The target was a Toprim domain-containing protein from unclassified Theionarchaea.

Target sequence: MKENVLTLIESLKKEESAIILVEGQRDVVALRKLGINHDIKKISGKRVFDDLSFLKGKNVIILTDFDRNGRALFKRIRNELEVMGFSPNVYYWQQLKNATKGQIKGIEELSQFSE

Starting nanobody, numbered sequentially along the chain: DVQLVESGGGLVQAGGSLRLSCAASGFTFGDKSMYWGRQAPGKGREWVSGILPILAVNAYASSVKGRFTISRDNAKNTLYLQMNNLKPEDTALYYCVKLGDDKKDDDINGGQNLYWGQGTQVTVSS

Computed backbone of the complex, before any changes:
């Protein structure tokens, strides 16, 4: 588990033009602890986006929780973006979920692998 | 049953304005992703504008940004598209679109159902 997660995190660090969409601030903190320096935007809470122009030309990566609610949210965000002509990157959510084998509920818990 | 009924289309001169309406029923309206799409003669469907509650944004295709305004009235279960400064290239059948609920499968690559209305014709003369 740890080796596969860390391999995926190193691959994510190397993505060009990436922007990461997460549920909340604890997810941001966890990804920063893992050394992810890409732009990260929070989806939940009050309106934080004026439009979607900030996603134009970006590798848009969606990272929600891995449980049933997080999967539903992932699909809703992907579908909203796809109707608008974006092609969100589903690889990291799917691979991180698989590498953790359902033992980790979400992105905030990935910080346990930072050491 | 989901029902979407568009109205307000018509013939208008270039530079003119129209307001499209979409009467919605059969679902809880106010928290759903709603869109306007269009299809010009002999072309594929394209998106025009969306109200995206998860992303908390109203979004527009670049070809209509600044001229079109999407809105909704939750008390009337109605979606609107205000179209100003219309151009001949805006001529199309305009559709109200609702994003469906999640499908029952484990594959996140599976498609999402879309519910389309019958459309209302907008014709912009030069």
């Amino acid at each position: 588990m740890k080796e596969n997660v860390l391999t995926l995190i190193e691959s994510l660090k190397k993505e060009e033009s990436a922007i990461i969409l997460v549920e909340g601030q604890r997810d941001v903190v966890a990804l920063r602890k893992l050394g992810i320096n890409h732009d990260i935007k929070k989806i939940s809470g009050k309106r934080v986006f004026d439009d979607l122009s900030f996603l134009k030309g970006k590798n848009v990566i969606i990272l929600t929780d891995f449980d049933r609610n997080g999967r539903a949210l992932f699909k809703r965000i992907r579908n909203e973006l796809e109707v608008m002509g974006f092609s969100p990157n589903v690889y990291y959510w799917q691979q991180l979920k698989n590498a953790t084998k359902g033992q980790i509920k979400g992105i905030e818990e990935l910080s346990q692998f930072s050491e | 049953d989901v029902q979407l009924v568009e109205s307000g289309g018509g013939l208008v001169q270039a530079g003119g304005s129209l307001r499209l309406s979409c009467a919605a029923s059969g679902f809880t309206f106010g928290d759903k992703s709603m869109y306007w799409g269009r299809q010009a003669p002999g072309k594929g469907r394209e998106w025009v504008s969306g109200i995206l509650p998860i992303l908390a944004v109203n979004a527009y295709a670049s070809s209509v940004k600044g001229r079109f305004t999407i809105s909704r009235d939750n008390a009337k279960n109605t979606l609107y598209l205000q179209m100003n400064n219309l151009k001949p290239e805006d001529t199309a059948l305009y559709y109200c679109v609702k994003l469906g609920d999640d499908k029952k499968d484990d594959d996140i690559n599976g498609g999402q159902n879309l519910y389309w209305g019958q459309g209302t014709q907008v014709t912009v003369s030069s």

All structures and outcomes here were computed predictions, not measurements.

The first design carried K32E+A59L+D107W, which made for a worse predicted binder. In CDR3, Trp107 lay against target Arg71, Phe74, Lys75 and Trp93, where aspartate had only grazed target Gln94. Binder Leu59 added target Asp51 to its contacts, and position 32 stayed peripheral. Binder Leu52, however, lost target Met84, which may have outweighed these gains. The starting nanobody remained the reference, the best design so far and the base for the next.

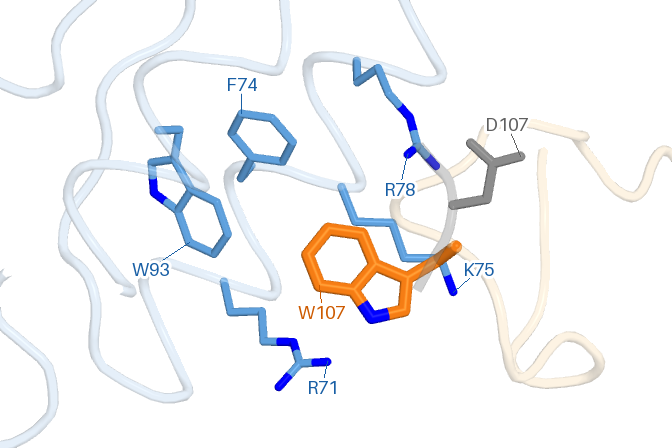
D107W near target Arg71, Phe74, Lys75 and Trp93, with the old side chain gray, the new one orange and target residues blue. These views use one predicted model apiece and draw its polar contacts as dashes; the description keeps to bonds found in a majority of the models.

The binder with I54T was predicted to outbind the reference, and replaced it. In CDR2, isoleucine had rested on target Leu73, Arg76, Ile77 and Glu80. Threonine gave up Leu73 but hydrogen-bonded to Glu80 through both backbone and side chain. A smaller residue probably let the loop approach this carboxylate more comfortably.

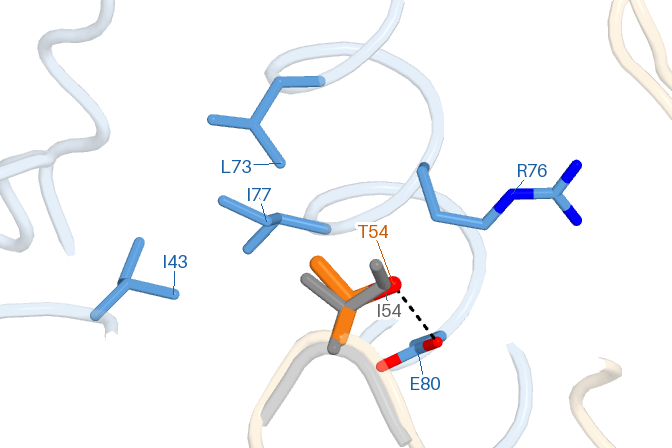
I54T beside target Leu73, Arg76, Ile77 and Glu80.

The predicted outcome of S33Y+T54I+A56L was a large loss of binding. No reliable pose emerged. Binder Ser33 and Thr54 had both hydrogen-bonded to target Glu80, while Ala56 had skimmed a target loop. Added bulk may have crowded these sites.

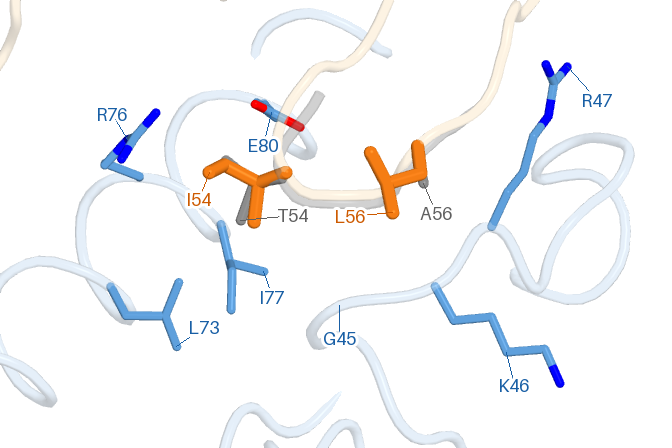
T54I and A56L with target Lys46, Arg47, Arg76 and Glu80.

With D107E, the modelled interaction was essentially unaffected. The longer side chain reached target Phe74 and Trp93 and formed a salt bridge with target Arg71, which aspartate had only brushed. A backbone hydrogen bond to target Arg78 simply passed from binder Ile108 to Glu107. The extra contacts brought no clear benefit, and Asp107 stayed.

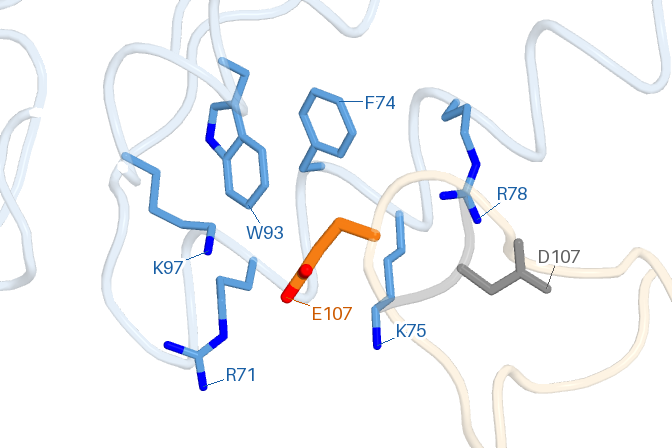
D107E among target Arg71, Phe74, Arg78 and Trp93.

According to the structural model, Y35F+T54Q+I108D greatly decreased binding. The binder could not be placed with confidence. Its Ile108 had covered target Phe74 and Trp93, an unpromising site for a charge, but the hydroxyls of binder Tyr35 and Thr54 were also gone, so the cause remained open.

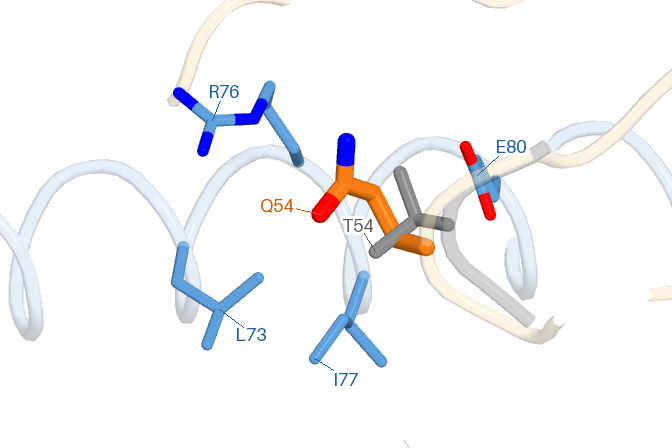
T54Q with target Leu73, Arg76, Ile77 and Glu80.

The Y35D variant's predicted binding fell far below that of the reference. In CDR1, Tyr35 had leaned on target Val83 and Met84, and with aspartate there was no dependable pose. A short, charged side chain was probably a poor partner for this hydrophobic patch.

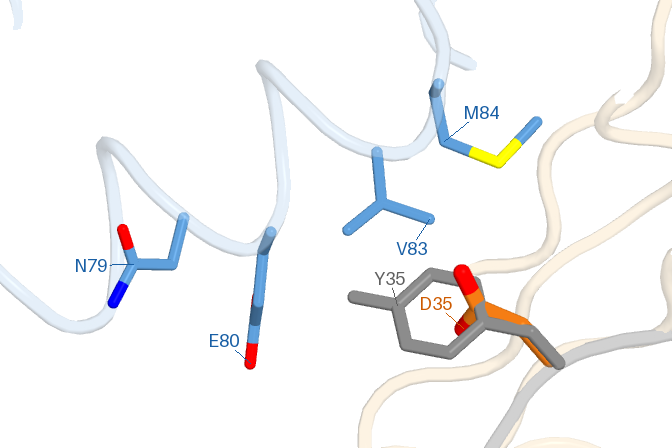
Y35D near target Glu80, Val83 and Met84, with the variant overlaid on the earlier pose.

Against the target, L52G+L99E+G110S made for a much worse predicted binder. The pose was again uncertain. Glycine removed the binder's Leu52 side chain from target Glu80 and Met84, while Glu99 put a negative charge where leucine had touched that same glutamate. Either could have hurt; binder Gly110 had made little contact.

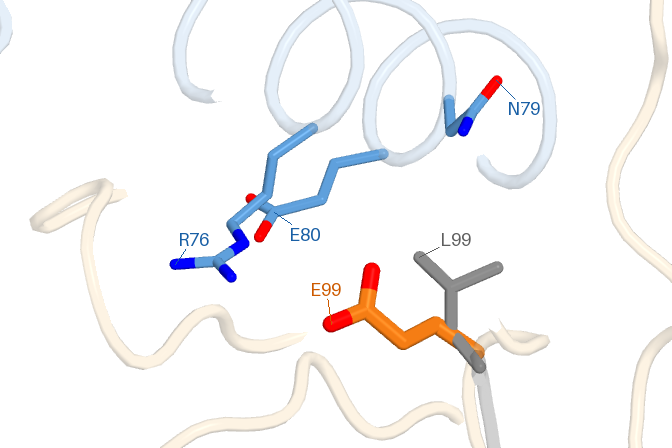
L99E beside target Arg76, Asn79 and Glu80.

The binder with L52I+L99I+D106Y was predicted to underperform the reference. Both isoleucines kept the leucines' partners, and Ile99 added target Val83, while Tyr106 found no lasting contact. However, binder Thr54 lost its backbone bond to target Glu80, and framework Trp47 its bond to the backbone of target Val83. Even conservative substitutions could apparently disturb neighbouring hydrogen bonds.

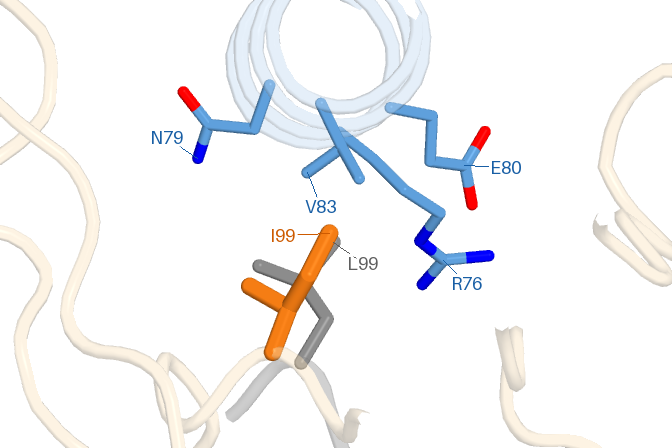
L99I with target Asn79, Glu80 and Val83.

The computed outcome of L55K+K104S+N109Y was a loss of binding. Binder Leu55 had nestled against target Ile77 and Leu81, with its backbone bonded to target Glu80. Lysine held none of these, plausibly because its charge did not suit the nonpolar site. Binder Ser104 lost a backbone bond to target Lys75, and Tyr109 gained no steady partner. The pose shifted, and binder Ser33 also lost its bond to Glu80.

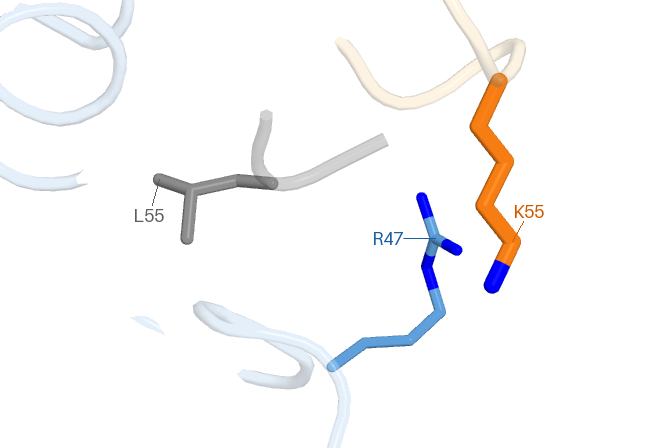
L55K and target Arg47, with the earlier binder overlaid on the new pose.

With K103D+D106E+G111P, the modelled interaction benefited, and this design became the reference. Binder Glu106 turned a glancing contact with target Arg71 into packing and a backbone hydrogen bond. Binder Asp103 edged toward target Ala72 and Arg76, while Pro111 stayed off the surface. A more acidic CDR3 may have suited this basic helix, or proline may have stiffened the loop.

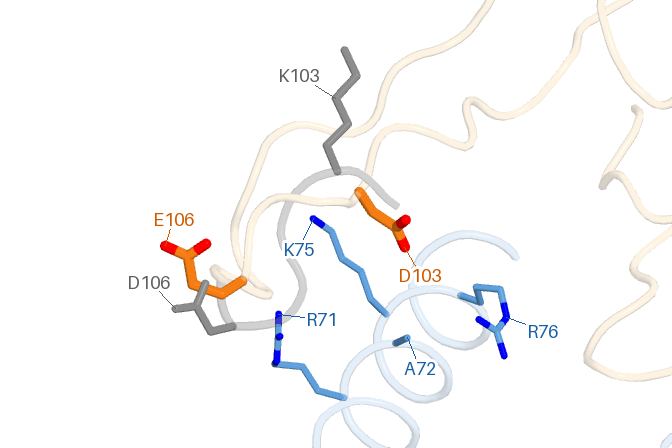
D106E and K103D near target Arg71, Ala72, Lys75 and Arg76.

According to the structural model, V57K+D105Q+Q112R decreased binding. Binder Val57 had sat against target Phe49, Asp51 and Leu52, all of which lysine abandoned, and nearby binder Ala59 lost its packing too. Binder Gln105 gained backbone bonds to target Arg71 and Lys75. Binder Arg112 paired with target Glu82 but approached the like-charged Arg78. Lost packing and repulsion may have outweighed the new polar contacts.

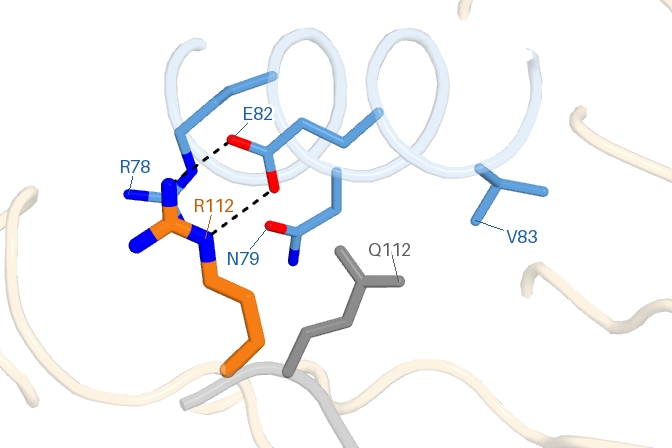
Q112R among target Arg78, Asn79 and Glu82.

The Y35M+T54A+L114F variant's predicted binding paralleled that of the reference, which was retained. Binder Met35 kept target Val83 but not Met84, and Phe114 pressed on Val83 more closely than leucine had. Binder Ala54 lacked the hydroxyl bond to target Glu80 yet preserved the backbone one, suggesting that small size mattered more there than the hydroxyl, although the other substitutions could have compensated.

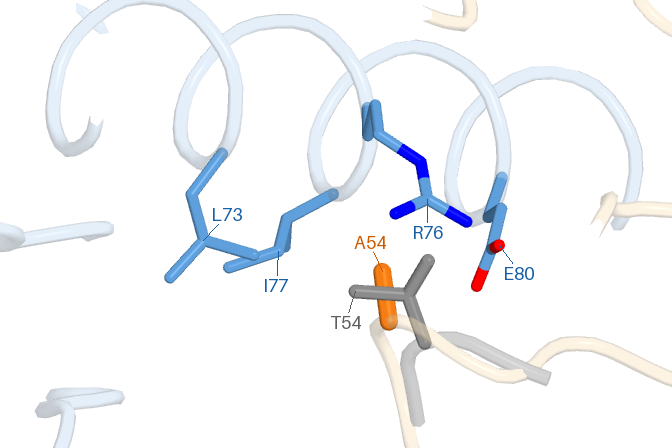
T54A beside target Arg76, Ile77 and Glu80.

Against the target, P53V+K104D+I108P made for a better predicted binder, and all three were carried forward. Unlike proline, binder Val53 had a backbone NH to donate, and it hydrogen-bonded to target Glu80, a plausible source of the gain. Binder Pro108 shed target Arg71 and Gln94 but kept Phe74, Trp93 and the backbone bond to Arg78. Binder position 104 had no stable contact before or after.

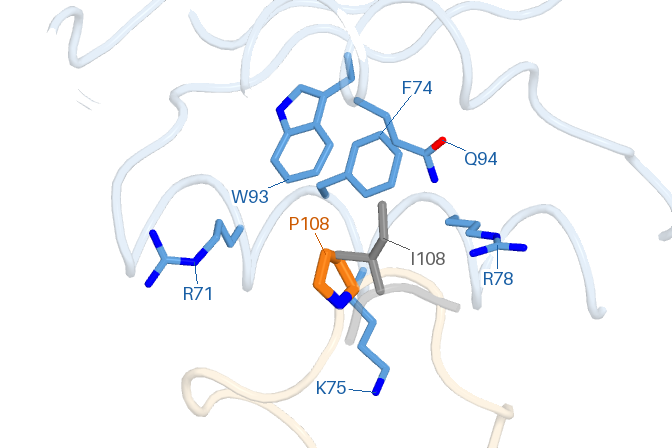
I108P with target Phe74, Arg78 and Trp93.

The binder with S33T+G110A+N113I was expected to outbind the reference, and took its place. Binder Thr33 kept serine's hydrogen bond to target Glu80 and added packing, presumably through its methyl group. Binder Tyr35 now bonded to that glutamate's backbone, and Trp47 switched its bond from the backbone of target Val83 to that of Met84. Binder Ala110 and Ile113 made little or no contact, though indirect effects were possible.

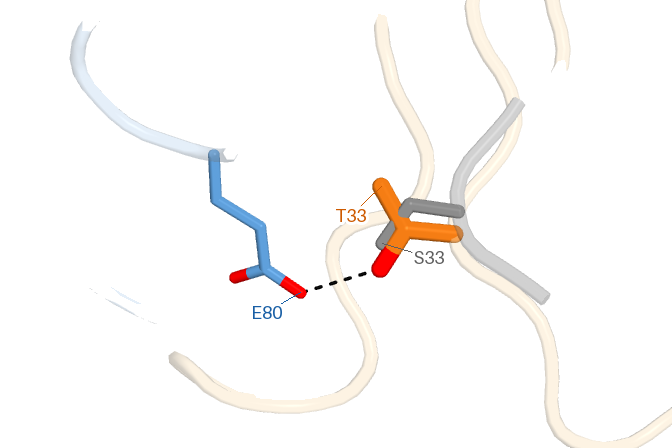
S33T next to target Glu80.

The predicted outcome of L52A was a loss of binding. Alanine still touched target Glu80 but no longer reached Met84, and the hydrogen bonds from binder Tyr35 and Trp47 disappeared. The binder's leucine therefore seemed to support its neighbours as well as supplying contact itself.

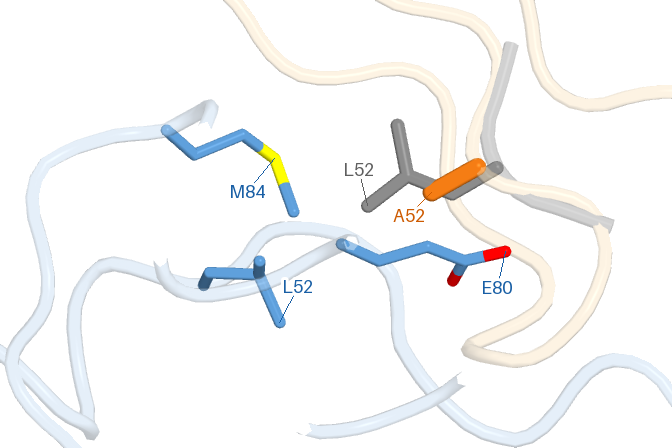
Binder L52A with the target's Leu52, Glu80 and Met84.

With Y35F+T54Q+L99W, the modelled interaction suffered greatly. Binder Phe35 lost both the hydroxyl bond to target Glu80 and the packing on Val83, and binder Trp47 lost its bond to target Met84. Binder Gln54 reached target Leu73 but gave up the side-chain bond to Glu80, while Trp99 spread onto Val83. The two larger residues may have crowded the site.

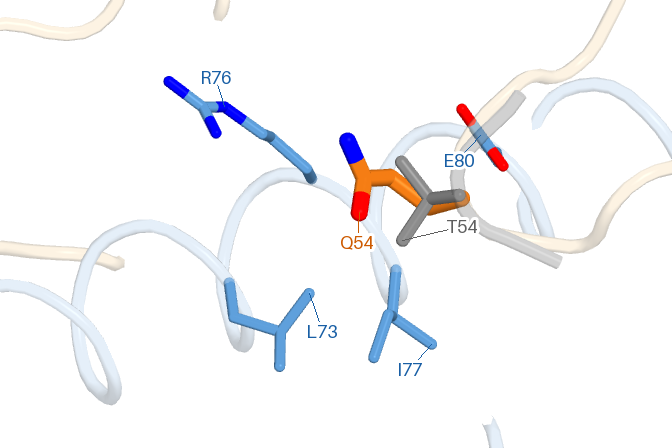
T54Q among target Leu73, Arg76, Ile77 and Glu80.

The best design combined S33T+P53V+I54T+K103D+K104D+D106E+I108P+G110A+G111P+N113I. It had a confidently modelled interface and was predicted to bind far better than the starting nanobody.

Final sequence: DVQLVESGGGLVQAGGSLRLSCAASGFTFGDKTMYWGRQAPGKGREWVSGILVTLAVNAYASSVKGRFTISRDNAKNTLYLQMNNLKPEDTALYYCVKLGDDDDDEDPNAPQILYWGQGTQVTVSS

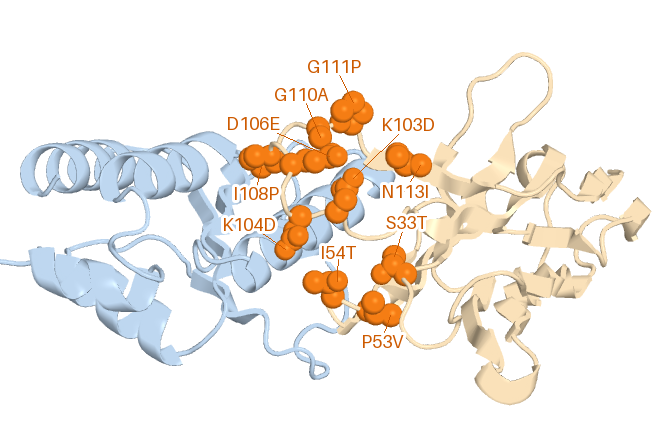
The final complex, with the target pale blue, the binder pale orange and side chains that differ from the start as orange spheres.

Overall, the predictions favored a binder that surrounded target Glu80 with hydrogen bonds, from small residues such as threonine at 33 and 54, the Tyr35 hydroxyl and the backbone of 53 to 55. Around this core they favored hydrophobic packing: binder Tyr35, Trp47 and Leu52 on target Val83 and Met84, Leu55 on target Leu81, Val57 on target Leu52, and Leu99 on target Asn79 and Glu80. In CDR3, they favored a nonpolar residue at 108 against target Phe74 and Trp93, and an acidic stretch whose aspartates at 103 to 105 ultimately paired with target Arg68, Arg71 and Lys75. They disfavored a charge at binder position 35 and a shortened side chain at 52. On evidence from combined substitutions only, they also disfavored charges at 55, 57, 99 or 108 and bulk at 33 or 54.